The target is a YopX protein domain-containing protein.

Target sequence: MSEINFKAKRIRADEWIDCNPIKPNEVFHNPNIGVINKCSIDLNTICKSTGAQDCDGTPIYEHDLLRCKRTDSIFEVVWNQGNTSFSLVNTECPVLYPTNTLGRMLHNRHLKVVGNKFDKKGGSK

Starting nanobody, numbered sequentially rather than by an antibody scheme: QLQLVESGGGLVQAGGSMRLSCAASRNFGVYIDGWHRQAPGKQRELVAKIRFGLTFYADSVKGRFTISRDNTKNTVYLQMNSLKVEDTAVYYCAADVVGSPELYWGQGTQVTVSS

All structures and outcomes described here are computed predictions, and none has been tested in the laboratory.

## Round 1: G99D

G99D, in the binder's CDR3, weakens predicted binding relative to the starting design, which serves as the template. A flexible glycine becomes a short, negatively charged residue. Neither design is placed reliably on the target, so contacts cannot explain the result.

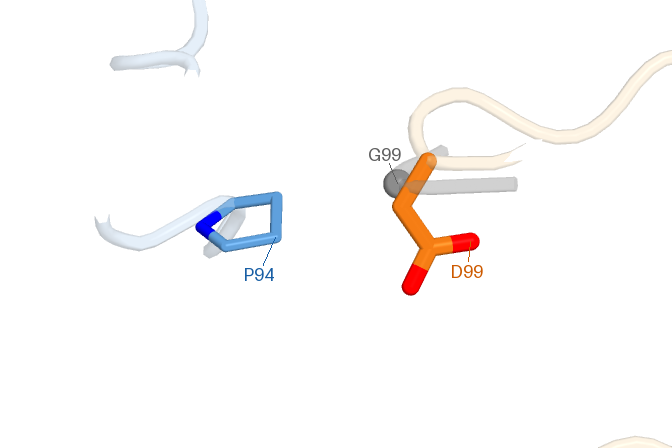
G99D near target P94, with the old side chain in gray, the new one in orange and target residues in blue. Only one of the repeated predictions is pictured each time, with dashes for its possible hydrogen bonds; the text goes by what most predictions agree on, which may be fewer bonds.

## Round 2: D96L

D96L, also in CDR3, comes out behind in the prediction and is dropped. Leucine replaces a carboxylate with a hydrocarbon branch, removing both charge and side-chain hydrogen bonding. The binding geometry is uncertain before and after.

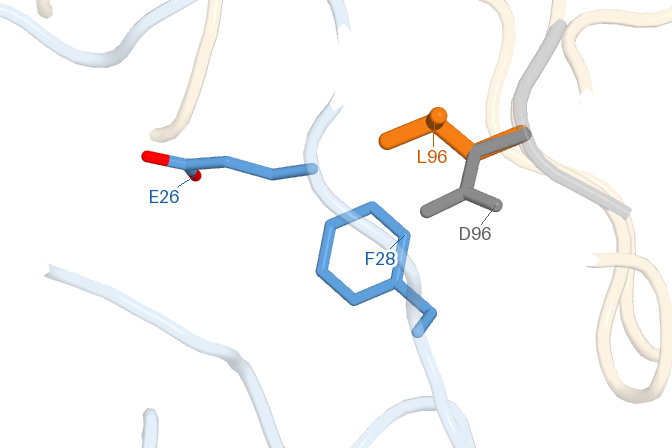
D96L with target E26 and F28, the old binder overlaid on the new pose.

## Round 3: K49S

Predicted binding is weaker with K49S in CDR2, so the template keeps its lysine. Serine remains polar but lacks lysine's reach and positive charge. Without a settled pose, it is unclear which loss matters.

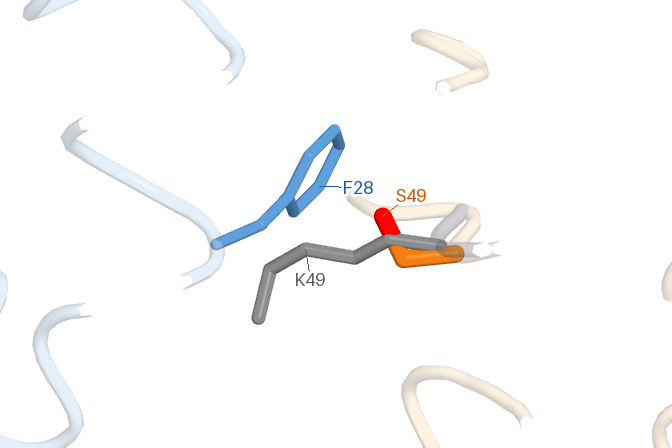
K49S with target F28, the old binder overlaid on the new pose.

## Round 4: F52Y

The CDR2 edit F52Y falls behind the template in the prediction. Tyrosine keeps the aromatic ring and adds only a hydroxyl, which hints that extra polarity or length is unwelcome here, although neither design docks convincingly.

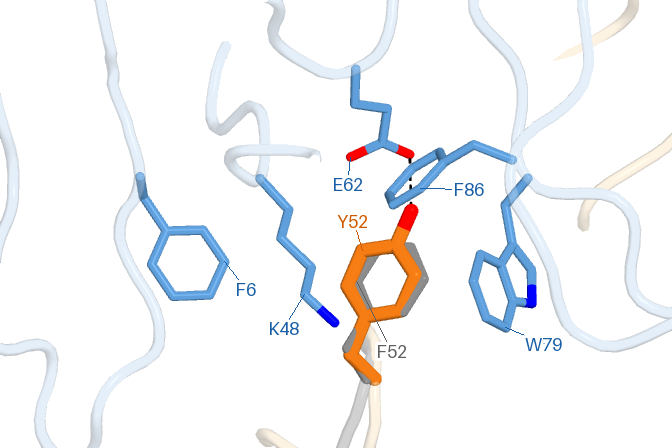
F52Y with target F6, K48, E62, W79 and F86.

## Round 5: R51G

R51G gives weaker predicted binding and is set aside. It strips a long, positive side chain from CDR2 and makes the backbone more flexible. No dependable contacts are available to separate these effects.

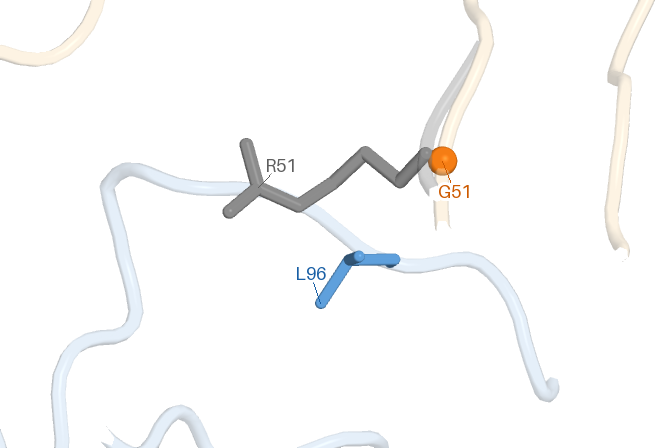
R51G with target L96, the old binder overlaid on the new pose.

## Round 6: F52N

With F52N, the design comes out behind in the prediction. A small polar amide replaces the CDR2 ring, so lost hydrophobic surface is a possible cause, though the pose remains unresolved.

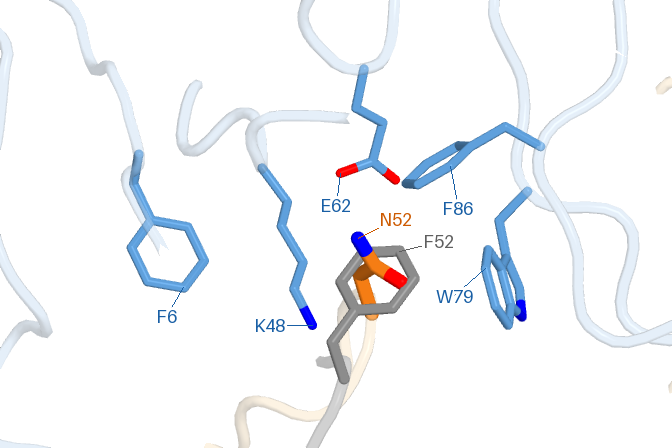
F52N with target F6, K48, E62, W79 and F86.

## Round 7: F52E

F52E weakens predicted binding, again without a trustworthy pose. Tyrosine, asparagine and glutamate differ in size but are all more polar than phenylalanine, suggesting that this position favors a nonpolar side chain. The template retains F52.

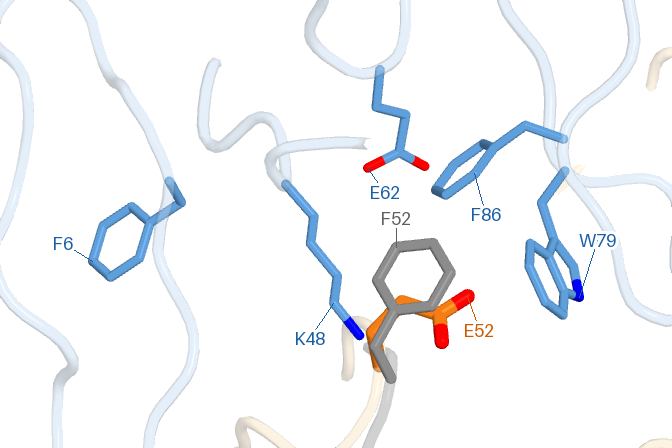
F52E with target F6, K48, E62, W79 and F86.

## Round 8: V98W

V98W leaves predicted binding about the same and is not adopted. Exchanging a small branched side chain in CDR3 for a bulky indole adds hydrophobic surface, but the binder's placement stays uncertain.

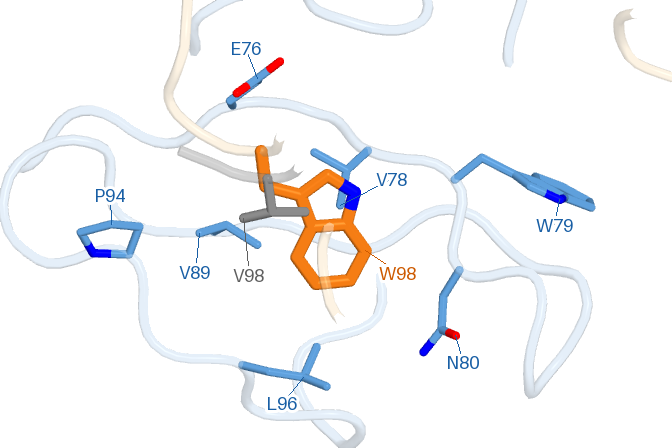
V98W with target E76, V78, W79, N80, V89, P94 and L96.

## Round 9: F56Y

F56Y, in CDR2, comes out behind in the prediction. The added hydroxyl could be costly to bury, but there is no reliable interface against which to check that idea. The starting design remains the template.

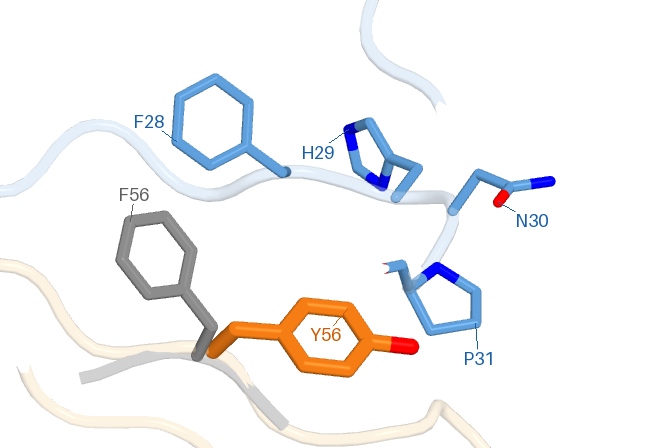
F56Y with target F28, H29, N30 and P31, the old binder overlaid on the new pose.

## Round 10: G99R

G99R makes predicted binding far stronger and becomes part of the template. Where the glycine design has no settled position, this one adopts a defined pose. In CDR3, the backbone of R99 hydrogen-bonds to target E76, while its side chain hydrogen-bonds to the backbone of target N90 and C93.

Arginine's long side chain ends in hydrogen-bond donors well suited to backbone carbonyls, and it plausibly anchors the loop. Glycine has no side chain to do this, and the aspartate of round 1 is short and normally only accepts hydrogen bonds.

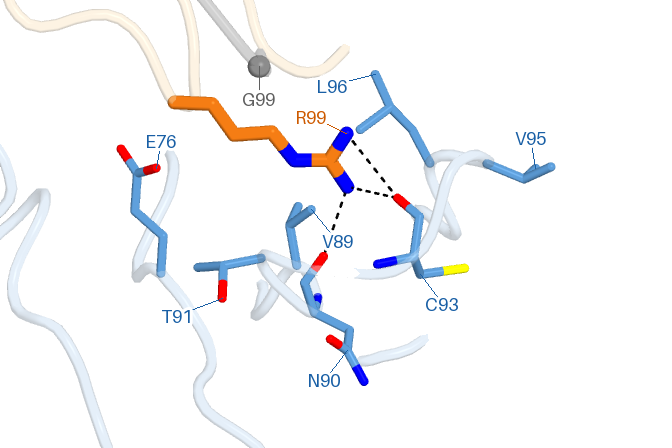
G99R with target E76, V89, N90, T91, C93, V95 and L96.

## Round 11: G29S

Predicted binding is weaker with G29S in CDR1, and the glycine stays. Binder G29 only grazes target W79, and serine makes similarly faint contact with target L96. The larger change is next door, where binder F28 loses its packing against target N80, V89 and P98.

Binder V98 gains contact with target P94, and binder R99 gains a hydrogen bond to the backbone of target T91, but these apparently do not compensate. Glycine may permit the loop shape that seats the neighboring ring.

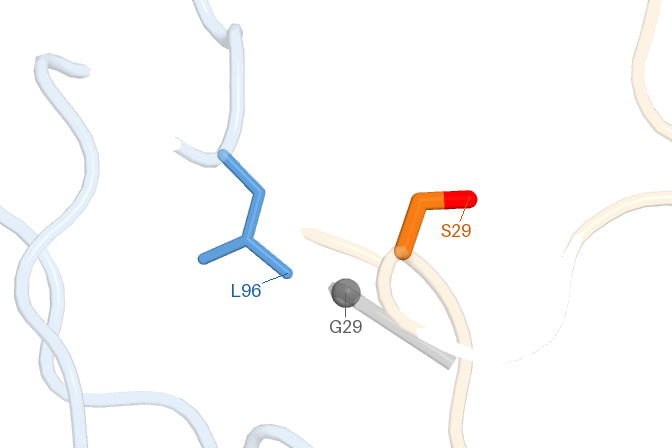
G29S with target L96.

## Round 12: F52L

F52L comes out far behind in the prediction and is discarded. In the template, binder F52 lies against target F6, K48, E62, W79 and F86, whereas the leucine variant has no reliable pose. Since leucine is also nonpolar, hydrophobicity alone seems insufficient. Together with the earlier substitutions, this suggests that the aromatic-rich patch suits a flat ring with no polar group.

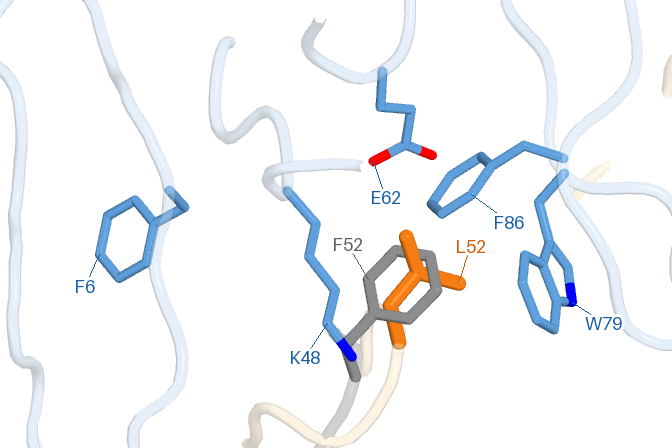
F52L with target F6, K48, E62, W79 and F86.

## Round 13: Y31F

The CDR1 edit Y31F makes predicted binding far weaker. Binder Y31 rests against target W79, and removing just its hydroxyl leaves the complex without a defined arrangement. That packing does not explain so large a loss, since phenylalanine keeps the ring. Tyrosine is retained.

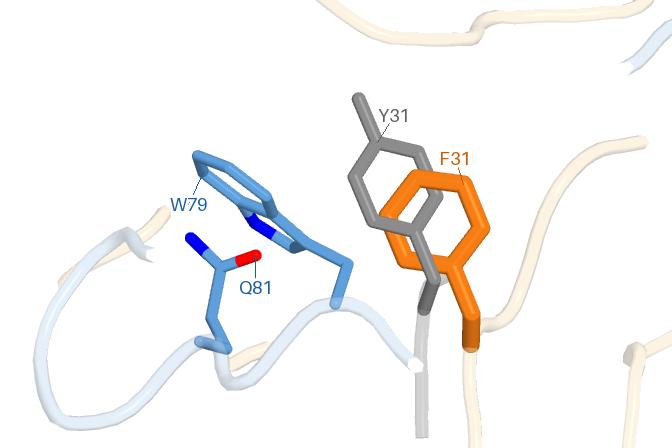
Y31F with target W79 and Q81.

## Round 14: R51S

R51S puts the design far behind the template in the prediction. Binder R51 forms a salt bridge with target E62, packs against target I46 and hydrogen-bonds to that residue's backbone. With serine, the binder is no longer placed with confidence. A short, neutral side chain probably cannot span these partners, and the arginine is kept.

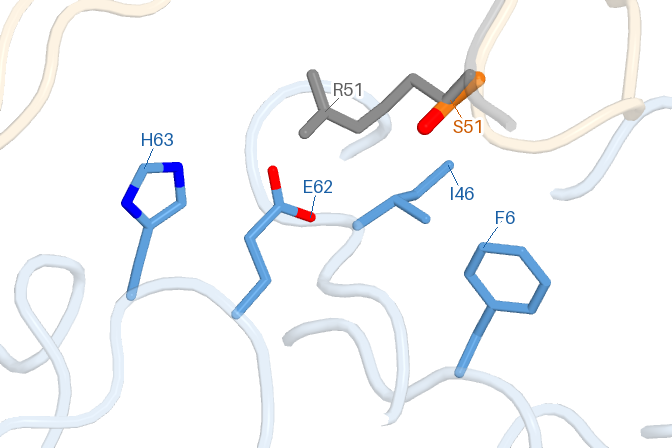
R51S with target F6, I46, E62 and H63, the variant overlaid on the earlier design's pose.

## Round 15: G53E

With G53E in CDR2, predicted binding is stronger, and the edit joins G99R in the template. Glycine has no persistent contact with the target, while glutamate packs against target I4 and F6. These partners are hydrophobic, so the benefit may come from glutamate's methylene groups more than from its charge.

Elsewhere, binder A58 gains contact with target F28, binder F52 loses contact with target F86, and binder R69 and N71 lose hydrogen bonds to target Q81. The gain may therefore also reflect a wider adjustment of the interface.

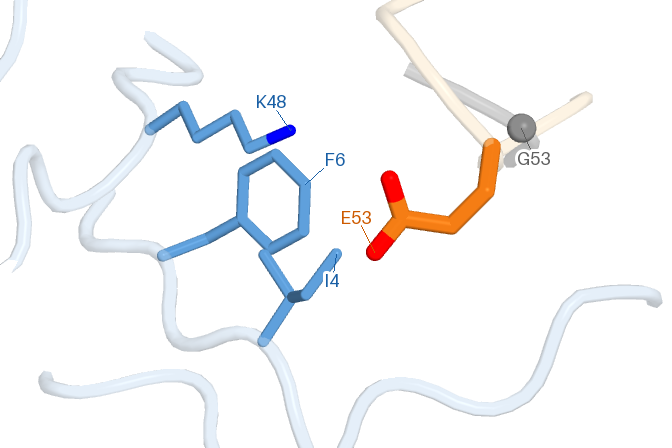
G53E with target I4, F6 and K48.

## Round 16: R99G

The reversion R99G comes out far behind in the prediction. The hydrogen bonds to target E76, N90 and C93 disappear, and glycine merely brushes target P94. Binder F28 also loses its packing on target V78, S87 and V89, while binder N71 and N74 pick up contacts with target Q81. Binder R99 thus appears to help seat CDR1 as well as CDR3, even with E53 present, and it stays in the template.

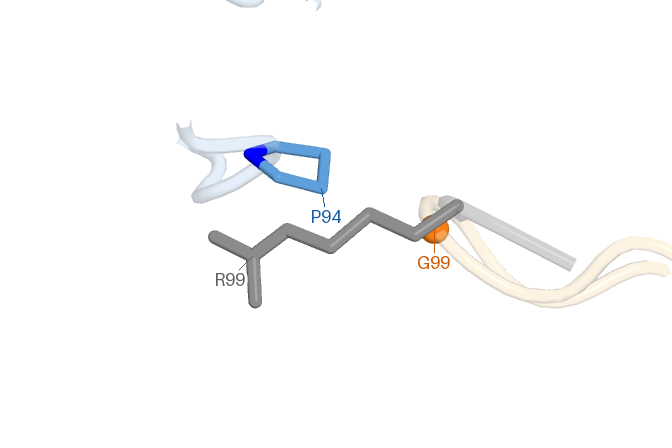
R99G with target P94, the old binder overlaid on the new pose.

## Round 17: T55Y

T55Y, in CDR2, is about level with the template in the prediction and is not carried forward. Threonine only skims target P24 and E26, and tyrosine has equally marginal contact with target N25. The position seems to lie at the rim, where a larger side chain finds little to engage.

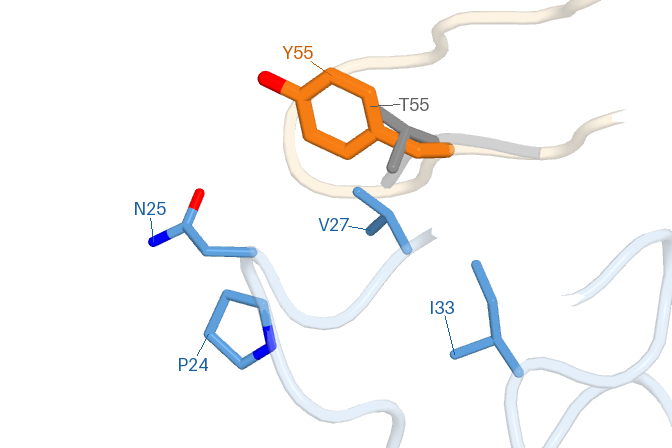
T55Y with target P24, N25, V27 and I33.

## Round 18: R51Y

R51Y weakens predicted binding, leaving the template unchanged. Like arginine, tyrosine packs against target I46 and hydrogen-bonds to its backbone. It adds packing against target C47, K48 and E62 and a hydrogen bond to the K48 backbone, but the salt bridge to E62 becomes a hydrogen bond.

Nearby, binder K49 loses its hydrogen bond to target N44, and binder F52 trades contact with target F6 and E62 for target F86. The missing charge and disturbed neighbors probably outweigh the added local contacts.

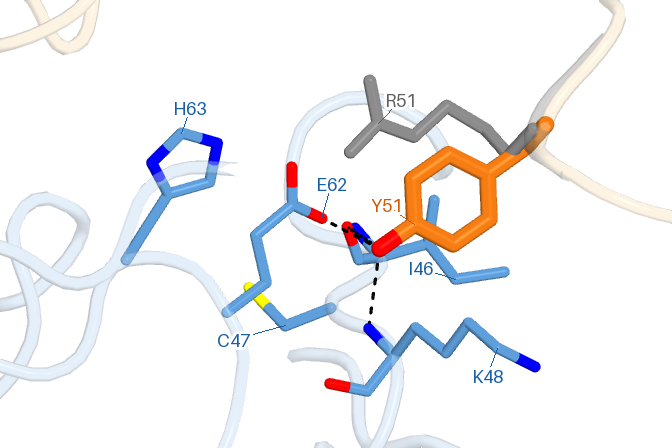
R51Y with target I46, C47, K48, E62 and H63.

## Round 19: R51S

R51S, now made in the template carrying G53E, again gives far weaker predicted binding and is dropped. Arginine's links to target I46 and E62 give way to an uncertain pose, as in round 14. The packing added by binder E53 evidently cannot stand in for them.

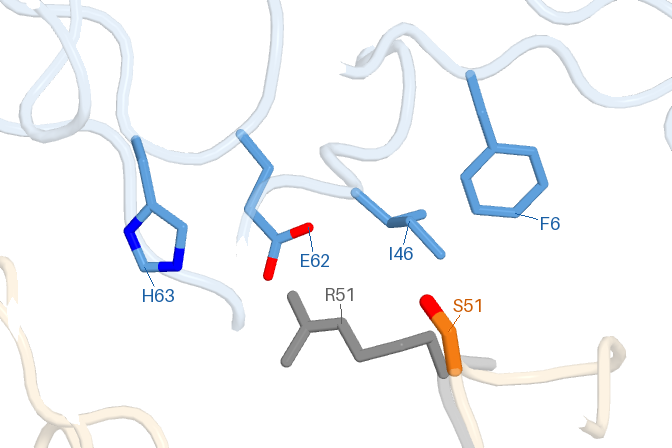
R51S with target F6, I46, E62 and H63, the variant overlaid on the earlier design's pose.

## The best design and what the predictions favor

The best design carries G53E and G99R. Its predicted binding is far stronger than that of the starting nanobody, and its interface is modelled with confidence.

Final sequence: QLQLVESGGGLVQAGGSMRLSCAASRNFGVYIDGWHRQAPGKQRELVAKIRFELTFYADSVKGRFTISRDNTKNTVYLQMNSLKVEDTAVYYCAADVVRSPELYWGQGTQVTVSS

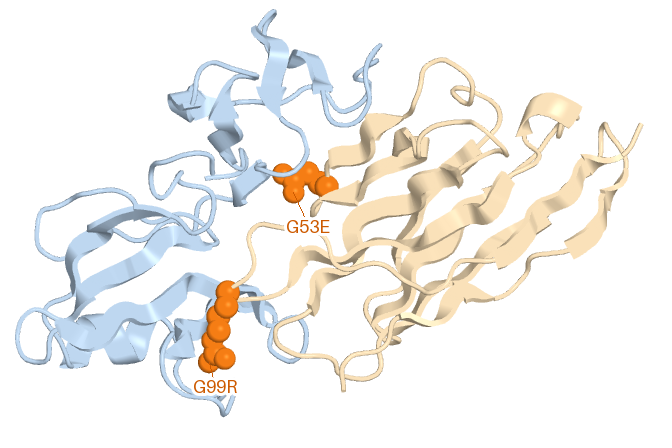
The whole final complex, with the target in pale blue, the binder in pale orange and the side chains changed by G53E and G99R as orange spheres.

The predictions favor arginine at binder positions 99 and 51, where its long side chain can donate hydrogen bonds to the target backbone. R99 reaches target N90 and C93, while R51 reaches target I46 and pairs with target E62. They also favor specific aromatics: phenylalanine at binder 52, against target F6 and W79, and tyrosine at binder 31, against target W79. At binder 53, glutamate is preferred to glycine, probably because it covers target I4 and F6.

Other modelled contacts support this core. Binder F28 and V98 share the hydrophobic surface of target V78, V89 and L96, and binder F56 meets target F28, L43 and I46. Binder K49 hydrogen-bonds to target N44, and binder D96 forms a salt bridge with target K117.

On the binder, the predictions argue against glycine or aspartate at 99, neutral replacements at 49, 51 or 96, polar or aliphatic replacements at 52, removal of the hydroxyl at 31, tyrosine at 56 and serine at 29. Larger aromatics at 55 and 98 bring no clear benefit, although the latter is tried only before a defined pose emerges. Added contacts appear most useful when the arginine anchors and the main aromatic packing stay in place.